# Recognizing a mixed polar and apolar face on an ArsR regulator

The site on this ArsR family transcriptional regulator from Gammaproteobacteria mixes two kinds of chemistry. Its helices offer apolar surfaces interleaved with hydrogen-bonding and charged groups, while a neighboring strand and loop add hydrophobic side chains and an arginine. A binder has to cover the apolar parts without stranding polar groups away from water. Every structure and outcome here is computed, and none rests on a binding measurement.

Target sequence: MIEVQMNKDTATKVFESLSSGIRLDVWRLLVKAGLEGMVAGQLASELDIAPNTLSFHLKAMLHAGLISVEQEGRFLRYRGNIPLMLELIGYLTEECCSGHPEQCLDMRGTANCAPEVLPPLTSCNKEGCSS

Starting nanobody (VHH): QVQLQESGGGLVQPGGSLRLSCAASGRTDSLFAASWFRQAPGKEREFVAVANLDDGSTFYADSVQGRFTVSRDDAKNTVYLQMNSLKPEDTAVYYCAIDALDDEGEWLQYWGQGTQVTVSS

Backbone model:
Amino acid sequence: MIEVQMNKDTATKVFESLSSGIRLDVWRLLVKAGLEGMVAGQLASELDIAPNTLSFHLKAMLHAGLISVEQEGRFLRYRGNIPLMLELIGYLTEECCSGHPEQCLDMRGTANCAPEVLPPLTSCNKEGCSS
Amino acid sequence: QVQLQESGGGLVQPGGSLRLSCAASGRTDSLFAASWFRQAPGKEREFVAVANLDDGSTFYADSVQGRFTVSRDDAKNTVYLQMNSLKPEDTAVYYCAIDALDDEGEWLQYWGQGTQVTVSS
């Protein structure tokens, strides 16, 4: 099926889900784990969080679409939905700086992150552009 | 080690109510969370509700918030999903899932067989 389209409703659900220190920690661990993800027990151990508390948070993140789960026998493997997060970043920064892409170049230079994770620099100040 | 039996599904008219049950048997001394999921034909399984079995806290999917309620009867090791104000889009197979720790502290999840809920006029 077509990739999830980022819109205000989806973005709001993501922000509501990430408005928790625990859920942010889960997200960051799953990003570090990459495509492999982490088994639920590994997450609980790494975060030093009671499993019942973590289960609650994982379900909220599943609902927001931030993570996925795969059943491996009776174990659960969680993965971060990295494409969704990248689309959120694109949504938040689209049409940056009133169509002055040179300003975005300067700001990207001050970001402390790898360029590969930043949205492409596209100057889209005309109707009909796709991002 | 843990067996789950779901029941209570069926056919109901829009606006009606159903109560699903999920009875746990076997080694039930280390259960810590109970969840309900559902799967409509041609769709992926989706989260419905979760209850913390220690403190009773609950969380619901937006689509069911205010209409569905999770409760439990610890004496019977049974978790319920009360579904009110049912809509055609609630039609799905509903699954109970129980999280438990084994003797070595491993987090395991057990699933029921599913029970069909059909909301149709």
């Amino acid at each position: 099926m077509i990739e999830v389209q980022m819109n205000k409703d989806t973005a709001t659900k993501v922000f509501e889900s990430l408005s928790s220190g625990i859920r942010l920690d889960v997200w960051r661990l799953l990003v570090k784990a990459g495509l492999e993800g982490m088994v639920a027990g590994q997450l609980a151990s790494e975060l030093d969080i009671a499993p019942n508390t973590l289960s609650f948070h994982l379900k909220a993140m599943l609902h927001a679409g931030l993570i996925s789960v795969e059943q491996e026998g009776r174990f659960l493997r969680y993965r971060g939905n990295i494409p969704l997060m990248l689309e959120l970043i694109g949504y938040l920064t689209e049409e940056c700086c009133s169509g002055h892409p040179e300003q975005c170049l300067d700001m990207r230079g001050t970001a402390n992150c790898a360029p590969e994770v930043l949205p492409p620099l596209t100057s889209c100040n005309k109707e009909g552009c796709s991002s | 080690q843990v067996q789950l039996q779901e029941s209570g599904g069926g056919l109901v008219q829009p606006g009606g109510s159903l109560r699903l049950s999920c009875a746990a048997s076997g080694r039930t001394d280390s259960l810590f969370a109970a969840s309900w999921f559902r799967q409509a034909p041609g769709k992926e399984r989706e989260f419905v509700a979760v209850a913390n079995l220690d403190d009773g806290s609950t969380f619901y999917a937006d689509s069911v918030q205010g209409r569905f309620t999770v409760s439990r009867d610890d004496a019977k090791n049974t978790v319920y999903l009360q579904m009110n104000s049912l809509k055609p889009e609630d039609t799905a197979v509903y699954y109970c899932a129980i999280d438990a720790l084994d003797d070595e502290g491993e987090w395991l999840q057990y699933w029921g067989q599913g029970t069909q809920v059909t909301v149709s006029s």

Residues are numbered sequentially along each chain, not by an antibody scheme. All mutations are in the binder. Each variant is made from and compared with the reference, the best design so far, which is initially the starting nanobody.

## CDR2 and CDR3 across the helices and strand

The first variant combines Asn52→Tyr and Gln109→Arg. The binder's Asn52 hydrogen-bonds to and packs against the target's own Asn52, while Gln109 lies on target Leu76 and shares a backbone hydrogen bond with target Arg74. The pair comes out behind in the prediction, with no reliable binding arrangement. Tyrosine may be too bulky for the asparagine pairing, or the added arginine may repel Arg74.

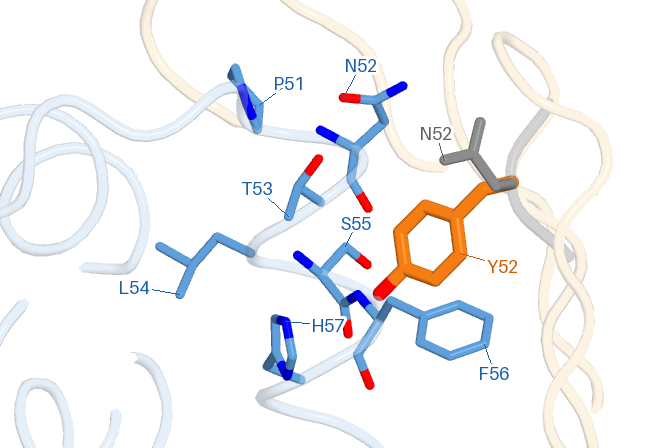
Asn52→Tyr laid onto the reference pose near target Asn52, Ser55 and Phe56, with the old side chain gray, the new one orange and target residues blue. Dashes in these pictures mark polar contacts in a single prediction; the description keeps to bonds found in a majority of the models.

Phe59→Ile, Asp99→Gln and Trp107→Leu come next. Phe59 covers target Phe56, Ala60 and His63; Asp99 hydrogen-bonds to target Ser55 and forms a salt bridge with target Lys59; Trp107 spreads over target Ala40, Gly41, Ala44, Pro51, Leu54 and Ser55. Computed binding goes down, and the nanobody's placement becomes uncertain. Shrinking two aromatics and removing a complementary charge could each contribute.

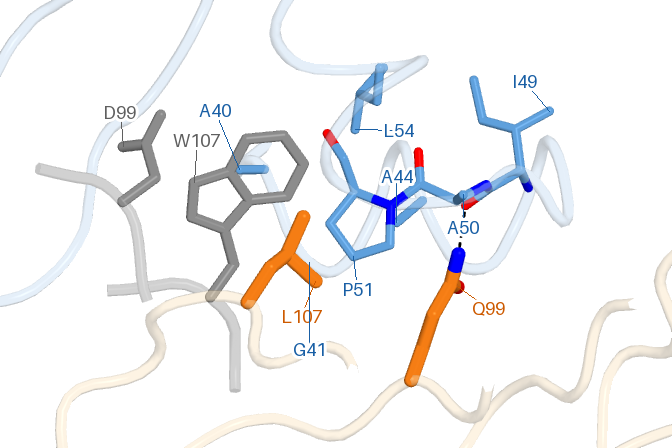
Trp107→Leu and Asp99→Gln, with target Ala40, Gly41, Ala44, Pro51 and Leu54.

Another variant carries Ala34→Met, Asp54→Lys and Trp107→Glu. Ala34 has no lasting target contact, Asp54 hydrogen-bonds to target Asn52, and Trp107 covers the patch around target Ala40 and Pro51. This design also falls behind in the prediction and finds no dependable pose. A carboxylate on that largely apolar patch is a plausible cause, though it is not tested alone.

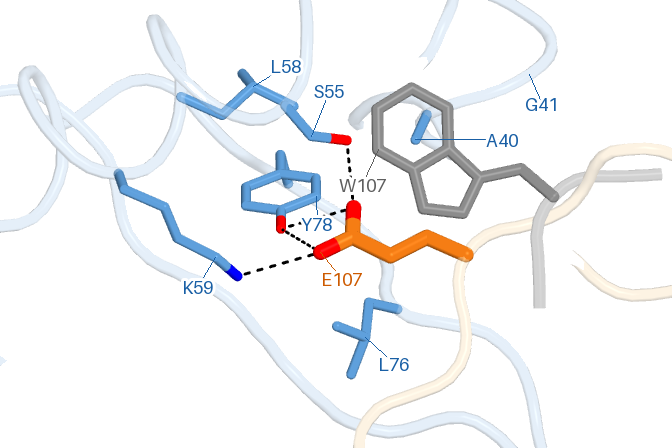
Trp107→Glu, with target Ala40, Gly41, Ser55 and Lys59.

Val50→His, Leu101→Met and Leu108→Phe alter residues that, respectively, rest on target Phe56 and Lys59, graze target Pro51, and lie against target Arg74 and Phe75. Computed binding is about level, so the reference stays. His50 keeps the valine's partners and reaches Ser55, Met101 settles on Pro51, and Phe108 keeps the leucine's contacts, while binder Ala61 leaves target His63. These positions seem to have spare room, but filling it brings no net gain.

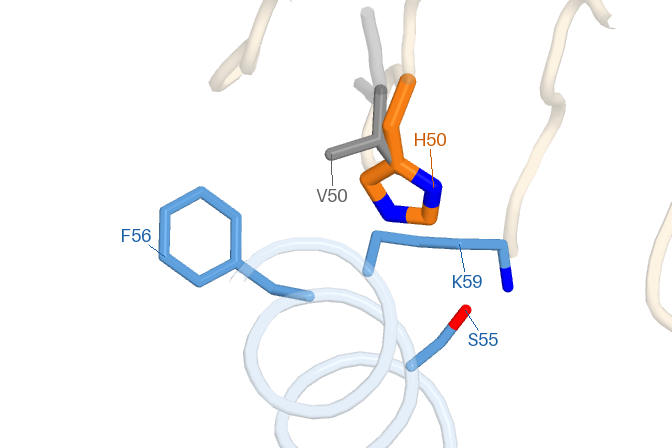
Val50→His beside target Ser55, Phe56 and Lys59.

Asn52→His is paired with Glu106→Ser, replacing the partner of target Asn52 and a glutamate that packs on target Phe75. The prediction puts this variant behind, without a trustworthy pose. Both rings tried at binder position 52 have now accompanied a loss, which suggests a tight space, although shortening Glu106 could also be responsible.

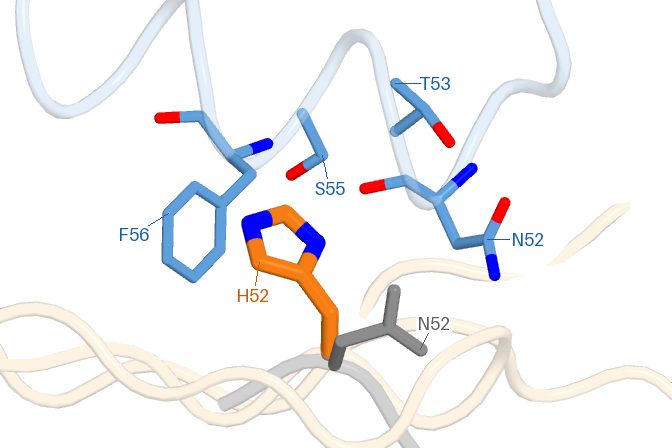
Asn52→His laid onto the reference pose, near target Asn52, Thr53, Ser55 and Phe56.

## The edges near target Asn52 and Arg74

Asp54→Gln and Tyr110→Pro change a hydrogen-bond partner of target Asn52 and a ring lying on target Arg74. Computed binding holds roughly steady, and neither mutation is kept. Gln54 preserves the hydrogen bond, whereas Pro110 only brushes Arg74. Binder Asn52 stops packing on its namesake, and binder Trp111 loses its hydrogen bond to target Gln71. Neither the charge at 54 nor the ring at 110 appears essential.

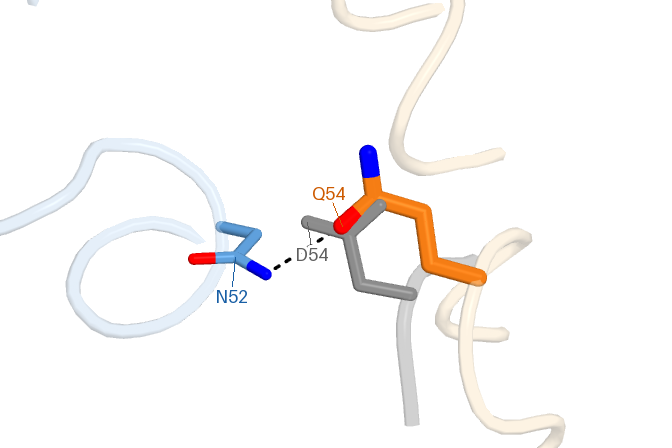
Asp54→Gln next to target Asn52.

Thr58→His and Trp107→Tyr replace a threonine that scarcely reaches target Phe56 and the tryptophan spanning target Ala40 to Ser55. Computed binding drops, and no convincing complex emerges. Even another aromatic may be unable to match the broad indole ring. Every Trp107 replacement has come with a loss, though always alongside other mutations.

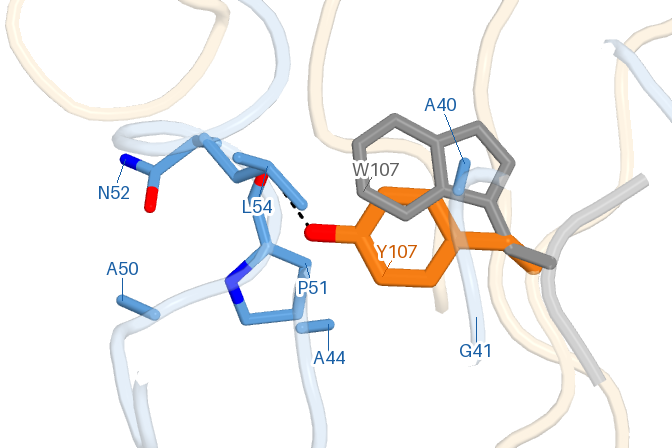
Trp107→Tyr, with target Ala40, Gly41, Ala44, Pro51 and Leu54.

Asp54→Thr, Asp99→Gln and Gln109→Glu act on the hydrogen bond to target Asn52, the links to target Ser55 and Lys59, and the residue over target Leu76. The variant comes out behind in the prediction, its orientation unresolved. Neutral Gln99 cannot form the Lys59 salt bridge, and Glu109 would put a charge beside a leucine; either could be costly.

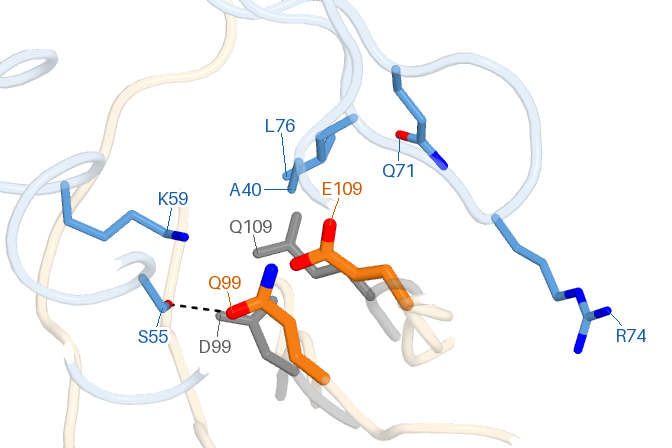
Gln109→Glu and Asp99→Gln, with target Ser55, Lys59, Arg74 and Leu76.

Asp54→Tyr and Gln109→Leu again change the residues facing target Asn52 and Leu76. Computed binding goes up, and this variant becomes the reference. Tyr54 packs against Asn52 in place of the hydrogen bond. Leu109 retains both the backbone bond to target Arg74 and the Leu76 contact, and binder Phe37 now meets target Leu62. An apolar partner for Leu76 would fit the losses seen with arginine and glutamate at 109, but Tyr54 may share the credit.

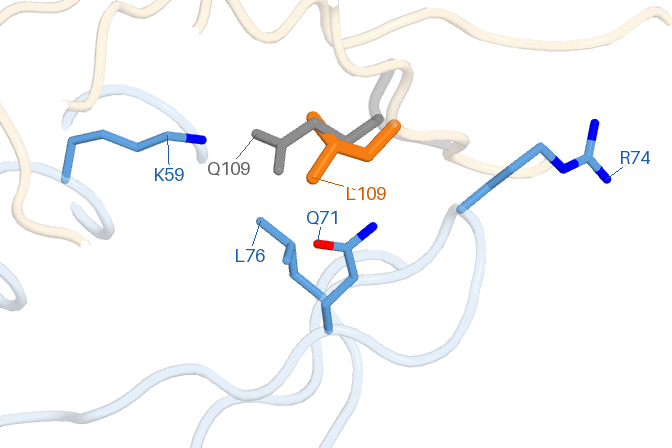
Gln109→Leu, with target Lys59, Gln71, Arg74 and Leu76.

## CDR1, CDR2 and the helix from target Pro51 to His63

The next variant combines Phe32→Leu, Ala33→Ser and Tyr54→Lys. Phe32 packs on target Pro51 and Asn52, Ala33 hardly touches target Ser55, and Tyr54 leans on target Asn52. It comes out ahead in the prediction, and all three mutations carry forward. Ser33 hydrogen-bonds to and packs on Ser55, while Leu32 and Lys54 keep their predecessors' contacts. The backbones of binder residues 31 and 32 now hydrogen-bond to target Asn52, and binder Asn52 reaches target Phe56.

There are costs: binder Asp99 loses its bond to Ser55, Phe37 leaves target Lys59, and Asp62 trades a salt bridge with target Lys13 for proximity to like-charged target Glu16. A closer seating of CDR1 probably outweighs them. Lysine's presence here also suggests that it did not cause the earlier loss alongside Trp107→Glu.

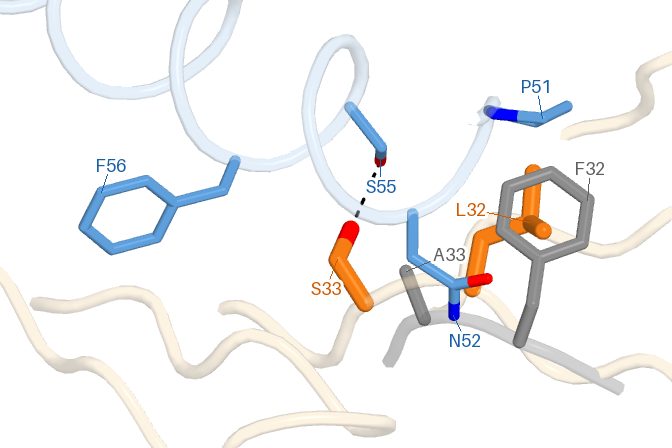
Phe32→Leu and Ala33→Ser against target Pro51, Asn52, Ser55 and Phe56.

Asp29→Phe and Leu31→Met change a residue with no persistent target contact and one whose backbone bonds to target Asn52. Computed binding rises, making this the new reference. Phe29 likewise has no steady partner, and Met31 keeps the same backbone bond, so the contacts do not explain the gain.

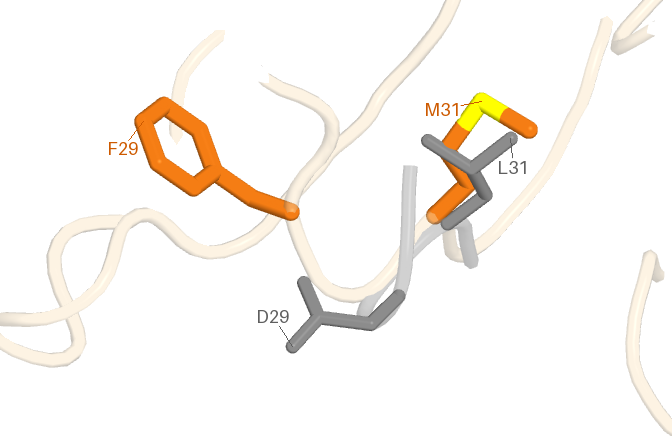
Leu31→Met and Asp29→Phe, with no target residue close enough to be drawn.

Leu32→Ile comes with Glu106→Ser. Leu32 packs on target Pro51 and Asn52 and bonds to the latter through its backbone; Glu106 now lies on target Arg74 and Phe75. Computed binding goes down, and the reference stands. Ile32 keeps the leucine's contacts, but Ser106 has none that last and Met31 loses its backbone bond. Binder Trp107 gains contact with target Ala44, and Trp111 a hydrogen bond to target Gln71, evidently without compensating. Serine may be too short, or isoleucine's branching may disturb CDR1.

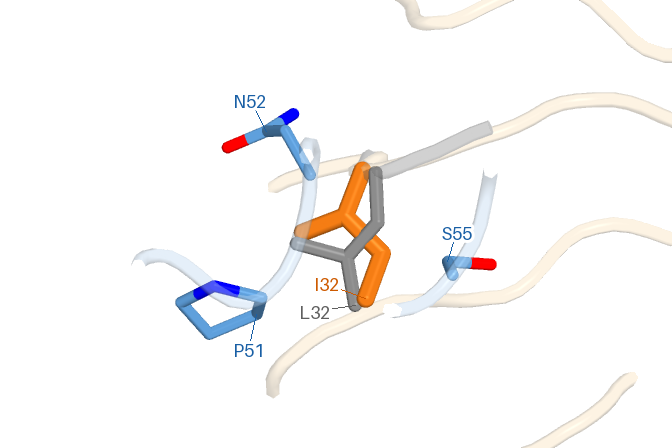
Leu32→Ile beside target Pro51, Asn52 and Ser55.

Ser33→Trp, Leu101→Glu and Leu108→Phe replace the hydrogen-bond partner of target Ser55, a leucine skimming target Pro51, and a leucine on target Arg74. The variant lands far behind in the prediction, with no credible pose. Phe108 was tolerated in an earlier combination, so suspicion falls on crowding by Trp33 or on the charge of Glu101.

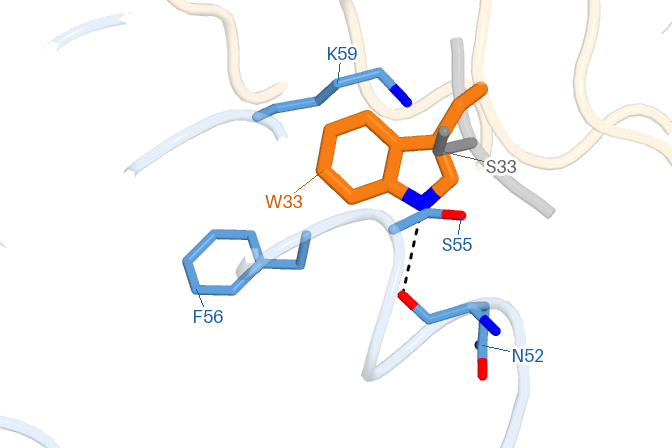
Ser33→Trp, with target Asn52, Ser55, Phe56 and Lys59.

Ser57→Thr and Phe59→Tyr slightly enlarge two residues on target Phe56, the second of which also covers target Ala60 and His63. Computed binding declines. Both keep their contacts and Tyr59 adds a hydrogen bond to His63, but binder Phe37 parts from target Leu62. The new bond may not repay the cost of desolvating a hydroxyl, or the extra bulk may shift the fit.

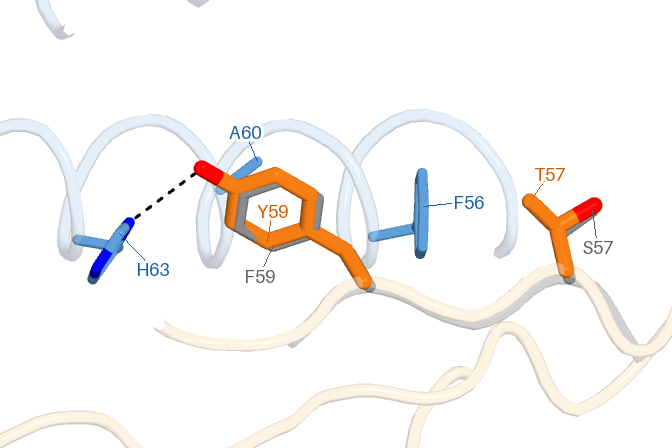
Phe59→Tyr and Ser57→Thr against target Phe56, Ala60 and His63.

Ser33→Leu, Ala51→Phe and Glu106→Gln alter the serine bonded to target Ser55, an alanine at the fringe of target Phe56, and the glutamate on target Arg74 and Phe75. Computed binding falls sharply, and no well-defined complex remains. Both large losses involve a bigger side chain at 33, which points to limited room there, although Phe51 and the lost charge at 106 may contribute.

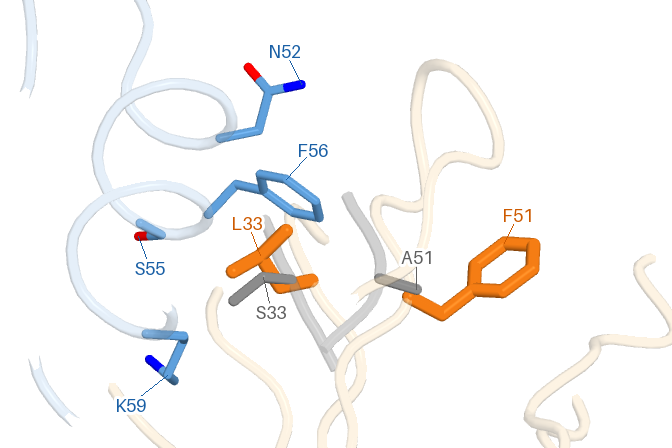
Ser33→Leu and Ala51→Phe, with target Asn52, Ser55, Phe56 and Lys59.

## The interface as a whole

The best design carries Asp29→Phe, Leu31→Met, Phe32→Leu, Ala33→Ser, Asp54→Lys and Gln109→Leu. It comes out far ahead of the start in the prediction, and its modelled interface is moderately confident.

Final sequence: QVQLQESGGGLVQPGGSLRLSCAASGRTFSMLSASWFRQAPGKEREFVAVANLKDGSTFYADSVQGRFTVSRDDAKNTVYLQMNSLKPEDTAVYYCAIDALDDEGEWLLYWGQGTQVTVSS

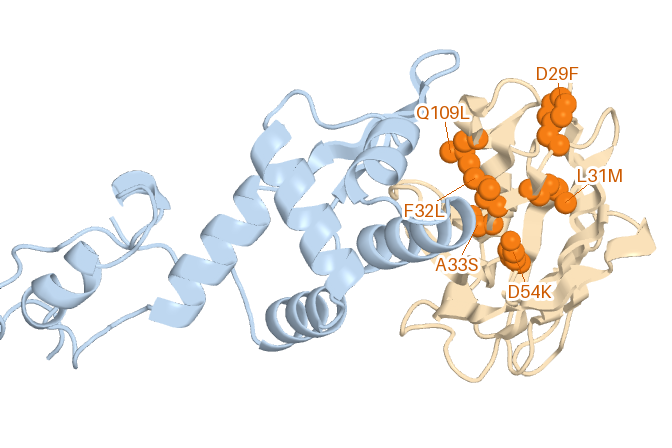
The final complex, with the target pale blue, the binder pale orange and side chains that differ from the start as orange spheres.

Since no mutation is tested alone, the target's preferences are inferences. For apolar packing, the predictions favor tryptophan at binder position 107 over target Ala40, Pro51 and Leu54, phenylalanine at 59 over target Phe56, Ala60 and His63, and leucine at 109 on target Leu76. Framework Phe37 and Phe47 extend this cover to target Leu62, Lys59 and His63.

For polar recognition, they favor a small hydrogen-bonding residue at binder position 33 facing target Ser55, and compact Asn52 and the CDR1 backbone around target Asn52, with leucine at 32. In the final model, binder Asp99 and Asp102 form salt bridges with target Lys59 and Arg74, respectively, and Glu106 lies along target Arg74 and Phe75. Binder position 54 accepts varied chemistry.

The predictions argue against bulk at binder positions 33 and 52, charge at 109, a smaller residue at 107, and giving up the acidic side chains at 99 and 106.